# Fitting a minibinder to a strand edge and its surroundings

An exposed strand edge poses a mixed chemical problem: its backbone offers hydrogen bonds, while the side chains around it may be oily, polar or charged. On this target, a pyridoxamine 5'-phosphate oxidase N-terminal domain-containing protein from the Terrabacteria group, such an edge lay among nonpolar patches and several arginines. The binder was a 91-residue minibinder.

Target sequence: MAKMAEEVIKAIGEYKPALVATADKNGMPNVSLKGSLRLLDDERVVFVNLRSPRTVKNLQENPFISATAFDPATRKGWRVWGKAEIVTSGALFEKFKKEYAERGTINHVIIINVDEALAF

Starting binder sequence: SDTDLDYDVKMSPELEELIMKLSKKDPRIKEMSLVYAGRVAVGAAKKDKKILEDGNPDLDEIYNFMVNEAGVSKEDARELIELLKEFKRKQ

Structure prediction before any mutation:
Amino acid sequence: MAKMAEEVIKAIGEYKPALVATADKNGMPNVSLKGSLRLLDDERVVFVNLRSPRTVKNLQENPFISATAFDPATRKGWRVWGKAEIVTSGALFEKFKKEYAERGTINHVIIINVDEALAF
Amino acid sequence: SDTDLDYDVKMSPELEELIMKLSKKDPRIKEMSLVYAGRVAVGAAKKDKKILEDGNPDLDEIYNFMVNEAGVSKEDARELIELLKEFKRKQ
């Protein structure tokens, strides 16, 4: 894991929604939109998975993940690459379960352990 | 609200298969195709008419890259572009 630079941390807070890219074990890609994606700390980002079953299926067999968001008018944004951790219990999971209680049942909270990040 | 925006961007099996086939020639084809699909999906989610109406500049760039740099035949490149256009229309 790598610590994200301050400009990346600021950009993650500014540019939404995120696009999250995953792949199955053969490299078949998937892209999902994640409005929940946010900073967890200077080495990690987190999102919930409400209605993206292919995203979870891919991460269960291939932990490599990337995410991005940008403003199409200015072309400014951020990218991260890392490895996913699927969280299904514990304090972090229960916090998100409570936050999303009126939006549906969550079964997975996804942490991206960041290996590389940049702002652009 | 925007914080519960959450869905897999659905691409047809034909589009997914062709992206994988052509990306064997150059993996940047997969990257460019997914960036295009993601931009279209964000535009649709934000109801941004400019993104939804500006379909061709990115597609011309992808076509030219495939034919001029990646060694993809014009026939295969046109097929991918048509599948990406069909993807956009379904959004």
């Amino acid at each position: 894991m790598a610590k994200m630079a301050e400009e990346v941390i600021k950009a993650i807070g500014e540019y939404k929604p995120a696009l999250v890219a995953t792949a199955d074990k053969n490299g078949m890609p998937n892209v999902s939109l994640k409005g929940s994606l946010r900073l967890l700390d200077d080495e990690r980002v987190v999102f919930v998975n409400l209605r993206s079953p292919r995203t979870v299926k891919n991460l269960q067999e291939n932990p490599f993940i990337s995410a991005t968001a940008f403003d199409p008018a200015t072309r400014k944004g951020w990218r991260v690459w890392g490895k996913a951790e699927i969280v299904t219990s514990g304090a972090l999971f229960e916090k998100f379960k409570k936050e999303y209680a009126e939006r549906g049942t969550i079964n997975h909270v996804i942490i991206i352990n960041v290996d590389e990040a940049l702002a652009f | 609200s925007d914080t519960d925006l959450d869905y897999d961007v659905k691409m047809s099996p034909e589009l997914e298969e062709l992206i994988m086939k052509l990306s064997k020639k150059d993996p940047r084809i997969k990257e460019m195709s997914l960036v295009y699909a993601g931009r279209v999906a964000v535009g649709a989610a934000k109801k941004d008419k400019k993104i939804l109406e500006d379909g061709n500049p990115d597609l011309d760039e992808i076509y030219n890259f495939m034919v001029n740099e990646a060694g993809v035949s014009k026939e295969d490149a046109r097929e991918l572009i048509e599948l990406l256009k069909e993807f956009k229309r379904k959004q």

Every structure and binding outcome here came from computation, with no experimental measurement behind it. Each mutant was built on the best design so far and compared with it, and edits always refer to binder residues.

## The first helix and the N-terminal loop

E16→G+E17→I+I51→E was predicted to weaken binding. In the binder's first helix, E16 had rested against target M28 and formed a salt bridge with target R54. Glycine did neither, although I17 now reached M28. Position 51 stayed against target P72, while binder D4 lost its salt bridge to target R103. The missing charge pairs may explain the decline.

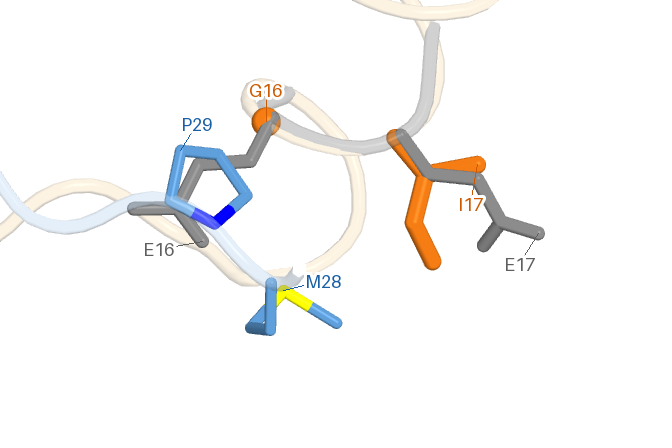
E16→G+E17→I near target M28 and P29, with the old binder laid onto the new pose; old side chains are gray, new ones orange and target residues blue. The close-ups each come from a single predicted structure, whose polar contacts are dashed; the discussion ignores those that don't recur across predictions.

T3→E+M20→K gave a large predicted gain. In the N-terminal loop, T3 had hydrogen-bonded through its backbone to target Y100, whereas glutamate paired with the positive charge of target R103. K20 preserved methionine's packing against target G27 and M28, gave up P29 and added a hydrogen bond to the backbone of target N26. Lysine can do both jobs because its hydrocarbon stem ends in an amine. Either edit could have driven the gain, and both were carried forward.

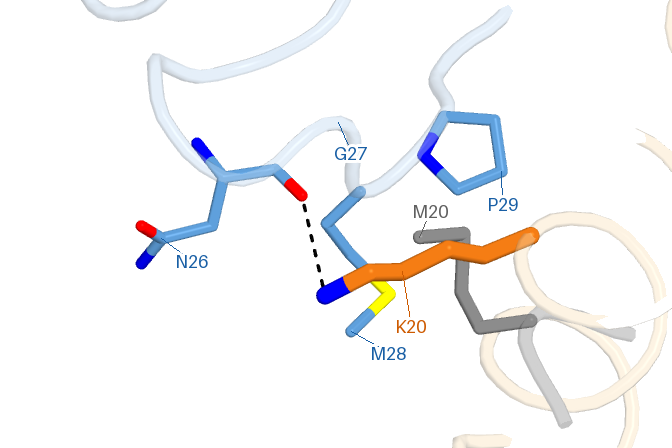
M20→K beside target N26, G27, M28 and P29.

L5→F+I51→F left predicted affinity about the same and was not kept. Like leucine, F5 lay against target P17 and L33 and shared a backbone hydrogen bond with target G35. F51 only grazed target P72, so the larger side chains found little new to touch.

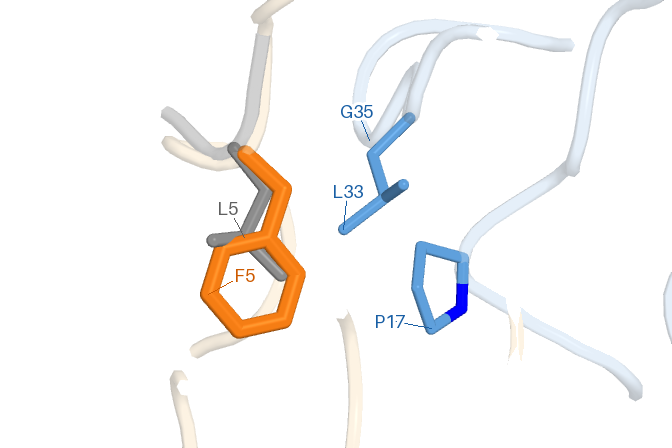
L5→F beside target P17, L33 and G35.

## The helical face and the short strand

With E31→D+A41→T, predicted affinity fell sharply, and the binder could not be placed reliably. In its second helix, E31 had formed a salt bridge with target R79, and A41 had just brushed target L33. A shorter acid might have failed to reach, or threonine might have crowded its neighbours.

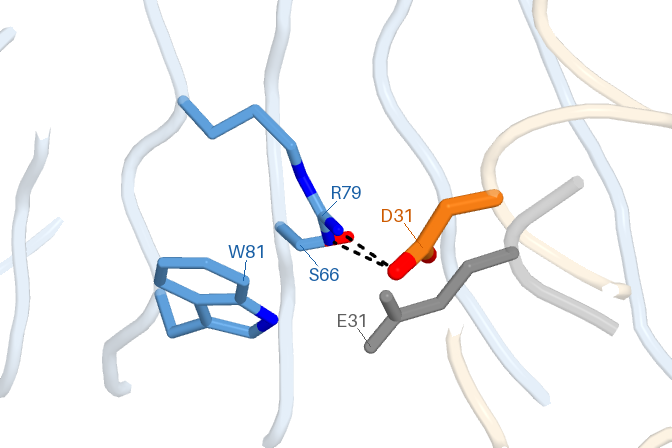
E31→D near target S66, R79 and W81.

E3→Q+E17→W+D54→Y brought a large predicted loss. Glutamine removed the charge that had paired with target R103, while bulky rings replaced acids beside target M28 and P72. Without a dependable model of the complex, charge and size effects could not be separated.

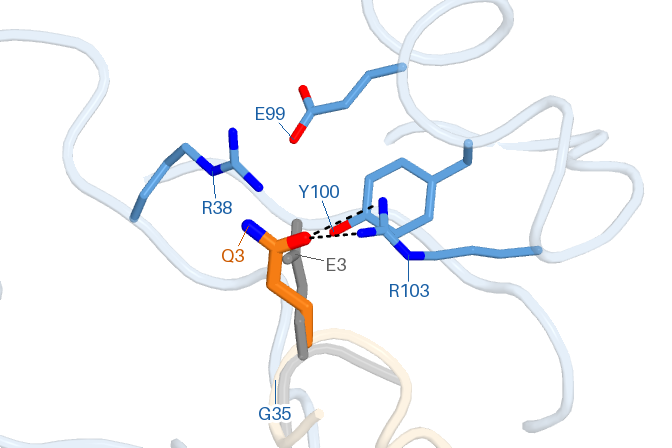
E3→Q near target R38, E99, Y100 and R103.

D8→H+K30→I was predicted to weaken binding greatly. On the binder's short strand, D8 had hydrogen-bonded to target N30 and T55 and to the backbone of target R54 and T55. Aspartate suits such a spot at the start of a helix, where backbone NH groups need acceptors, and histidine probably fitted less well. Binder K30, which had leaned on target P29, changed too, and the mutant's binding mode was uncertain.

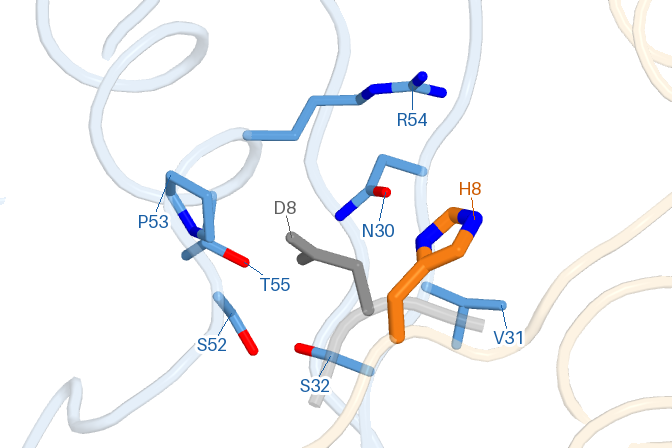
D8→H among target N30, S52, R54 and T55.

E3→S+K20→L+E61→D made no appreciable difference to predicted binding and was set aside. S3 traded a salt bridge for hydrogen bonds with target S36, Y100 and R103. L20 still covered target G27 and M28 but lost the bond to N26, and D61 lost the salt bridge to target R75. The new contacts plausibly offset the missing ones.

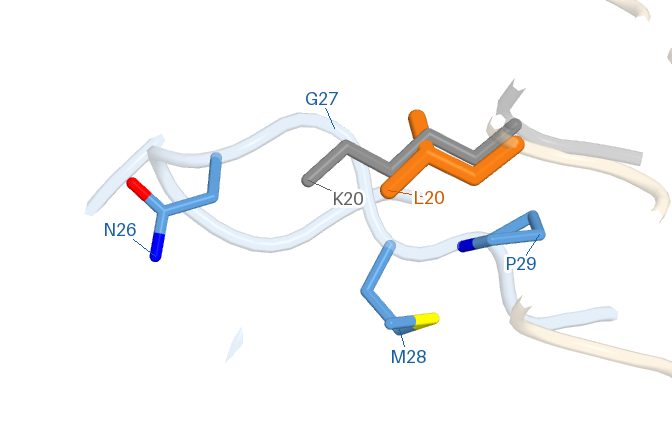
K20→L beside target N26, G27, M28 and P29.

For D8→T+V9→Q, the predicted loss was large, and no trustworthy pose emerged. Threonine lacked the carboxylate that had served the target's N30 and T55 pocket. Binder V9 had met target V31 through both backbone pairing and side-chain packing, so polar glutamine may have disturbed a second contact.

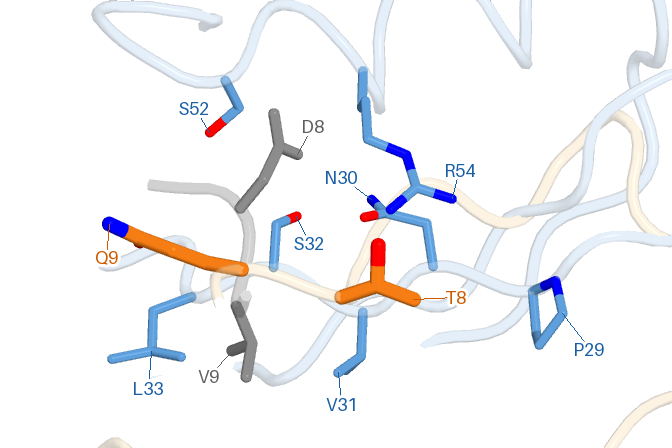
D8→T+V9→Q near target N30, V31, S52 and R54, with the mutant laid onto the earlier design's pose.

Predicted affinity dropped steeply with L5→I+D8→E+G38→N. The edits altered the branching against target P17 and L33, lengthened the acid by target T55, and added a side chain where binder G38 had sat close to target L19, V31 and L33. Crowding was a possible cause, but the modelled complex was too uncertain to locate it.

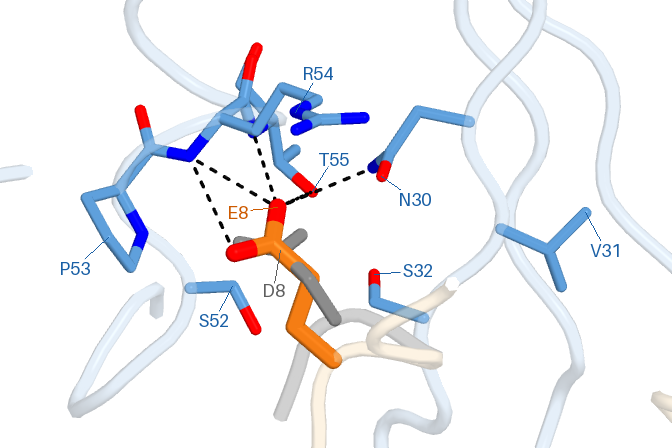
D8→E among target N30, S52, R54 and T55.

## The nonpolar patches and nearby acids

V35→T+G55→I was predicted to strengthen binding. Threonine is nearly the shape of valine, and it maintained the contact with target F70 while adding a hydrogen bond to target R79. I55, in the third helix, had no persistent target contact. Elsewhere, binder A41 settled against target L33 and binder D58 paired with target R75. The new hydroxyl offered a plausible explanation, though I55 could have helped indirectly. Both edits were kept.

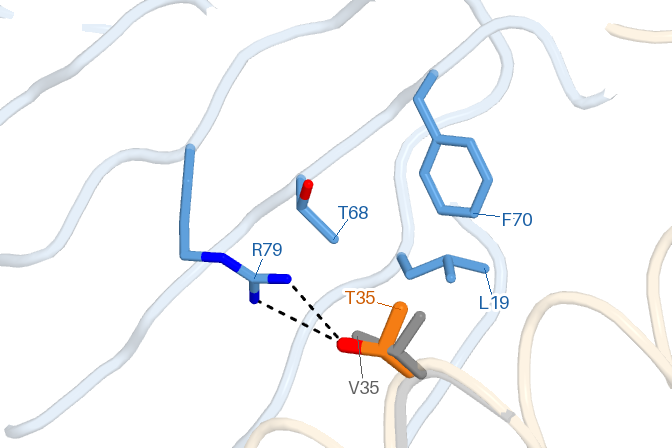
V35→T near target L19, T68, F70 and R79.

D8→E+D58→E produced a predicted loss. E8 still hydrogen-bonded to target T55 and the backbone of R54 and T55, but no longer to target N30. E58 lost the salt bridge to target R75. Both edits preserved charge, which suggested that side-chain length mattered at one or both sites.

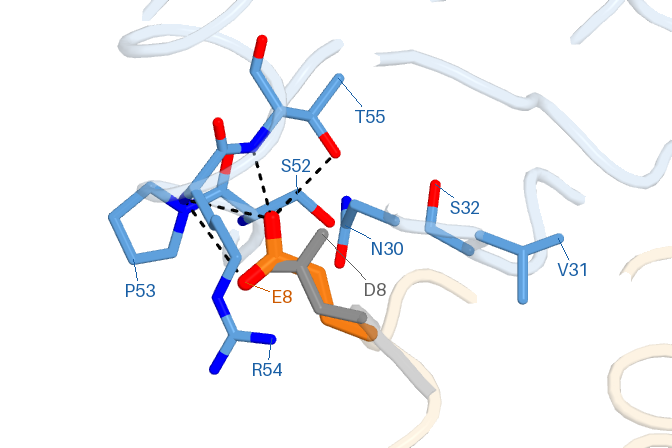
D8→E beside target N30, S32, S52, R54 and T55.

With L5→D+E17→D, predicted affinity fell a long way. D5 retained the backbone bond to target G35 and the contact with L33 but lost target P17, and D17 scarcely reached target M28. Placing a carboxylate against a nonpolar patch probably carried a cost in shed water, on top of the reduced packing.

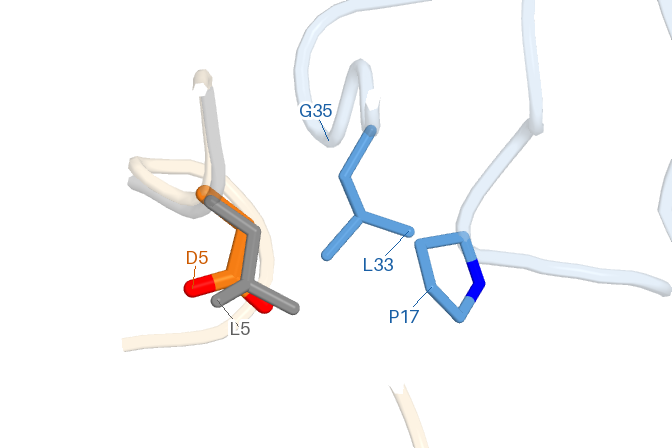
L5→D beside target P17, L33 and G35.

L5→F+R39→L+D58→M raised predicted affinity, and all three edits were carried forward. L39 covered target L19 and F70 without arginine's charge, which had sat near target R75 in the starting design. M58 exchanged a salt bridge with R75 for packing against target F70, and binder E61 paired with R75 instead. Binder E31, meanwhile, lost its bridge to target R79. Since F5 repeated leucine's contacts and had appeared in a neutral mutant, the more nonpolar cover over F70 was the likelier source of the gain.

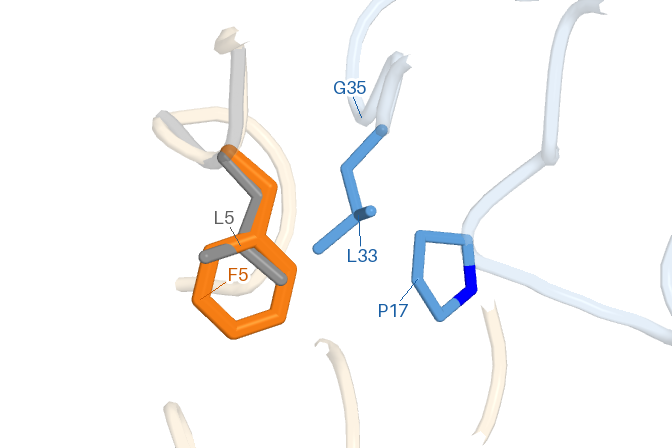
L5→F with target P17, L33 and G35.

## The strand and its polar pockets

D6→F+Y7→W led to a large predicted loss. Binder D6 had formed a salt bridge with target K34 and hydrogen bonds with target S52 and the backbone of L50 and R51. A phenyl ring can supply none of these, and F6 merely skimmed target R103. W7 lay against target R51, without tyrosine's backbone pairing to target L33, suggesting that the strand had slipped.

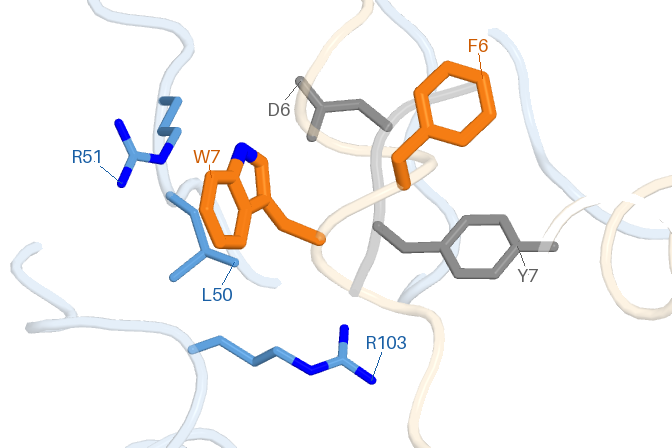
D6→F+Y7→W near target L50, R51 and R103, with the old binder laid onto the new pose.

Predicted binding was essentially unchanged by Y7→F+K30→A, which was not adopted. F7 preserved the packing against target L33 and the backbone-mediated bonds to L33 and S52, while A30 let go of target P29. Both the tyrosine hydroxyl and the lysine contact appeared dispensable.

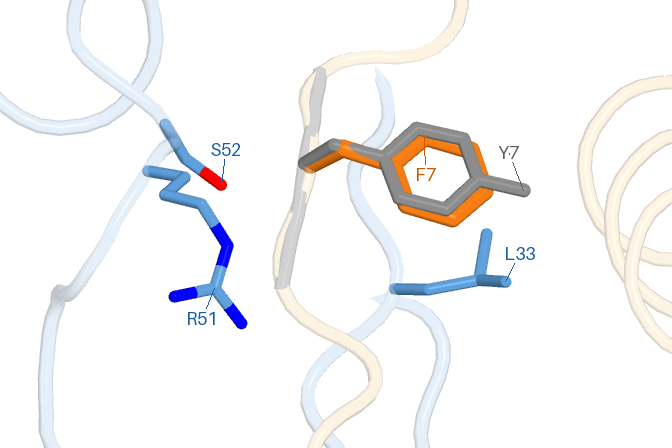
Y7→F beside target L33, R51 and S52.

D6→V+K50→I was predicted to weaken binding severely, leaving no well-defined pose. Binder K50 had only a glancing contact with target A73, so suspicion fell mainly on valine, which could not replace aspartate's polar bonds around target K34 and S52.

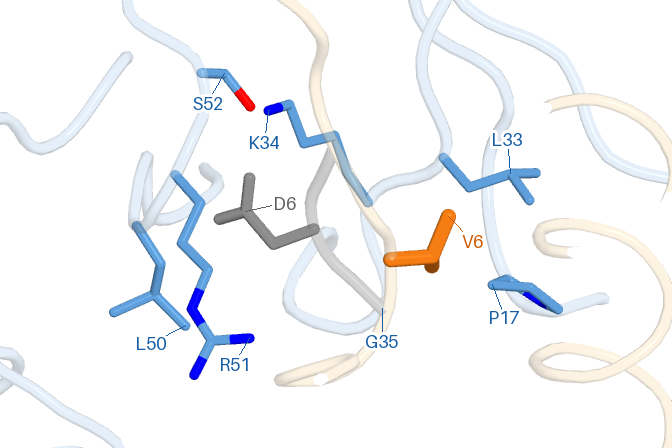
D6→V among target K34, L50, R51 and S52.

Y7→M+D8→G+K46→R sent predicted affinity sharply down, and the binder's placement became doubtful. Methionine removed the ring beside target L33, and glycine removed the side chain that had bonded to target N30, R54 and T55. Binder K46 had no lasting target contact, making the strand edits the more probable cause.

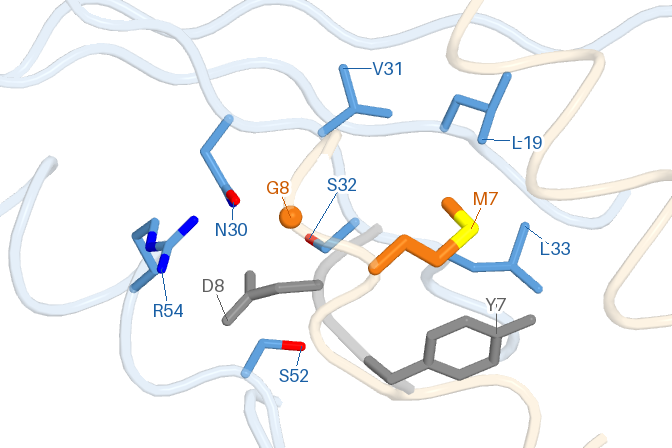
Y7→M+D8→G near target N30, L33, S52 and R54.

D8→I+T35→Y gave a large predicted loss. Isoleucine offered no side-chain acceptor to the pocket at target T55, and tyrosine put a large ring where threonine had fitted against target F70 and R79. Either could have been disruptive, and no credible pose distinguished them.

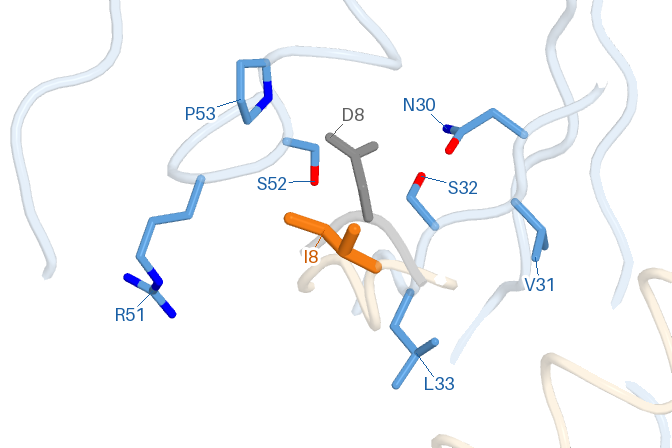
D8→I near target N30, S32 and S52, with the mutant laid onto the earlier design's pose.

## The whole interface

The best design overall carried T3→E+L5→F+M20→K+V35→T+R39→L+G55→I+D58→M. It was predicted to bind far more strongly than the start, with a confidently modelled interface.

Final binder sequence: SDEDFDYDVKMSPELEELIKKLSKKDPRIKEMSLTYAGLVAVGAAKKDKKILEDINPMLDEIYNFMVNEAGVSKEDARELIELLKEFKRKQ

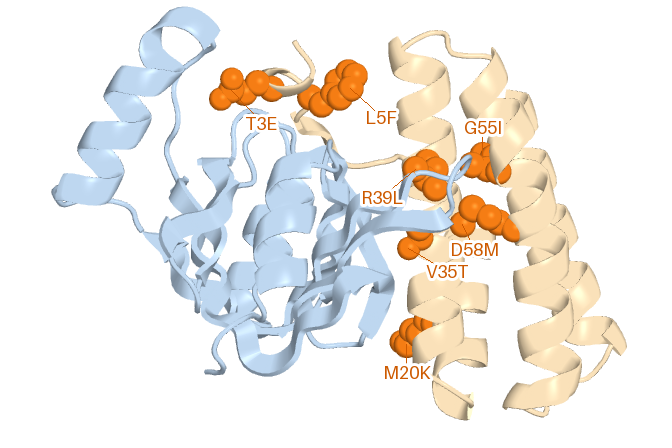
The final complex, with the target pale blue, the binder pale orange and side chains that differ from the start as orange spheres.

The predictions favored a binder whose positions 5, 7 and 9 paired backbone to backbone with target G35, L33 and V31, with aspartates at 6 and 8 filling the adjacent polar pockets. Every mutant that replaced either aspartate lost predicted affinity, even with glutamate at 8, although each also carried other edits. Leucine or phenylalanine served at binder position 5, and tyrosine or phenylalanine at 7.

Around that core, the favored design put nonpolar side chains at 39 and 58 over target F70, and a small hydrogen-bonding threonine at 35 beside target R79. Glutamates at 3, 16, 31 and 61 lay by target arginines, and lysine at 20 reached target N26, though positions 3, 20 and 61 tolerated a joint change. The predictions argued against losing either strand aspartate and, more tentatively, against a charge at 5, glycine at 16 or added bulk at 35, 38 and 41.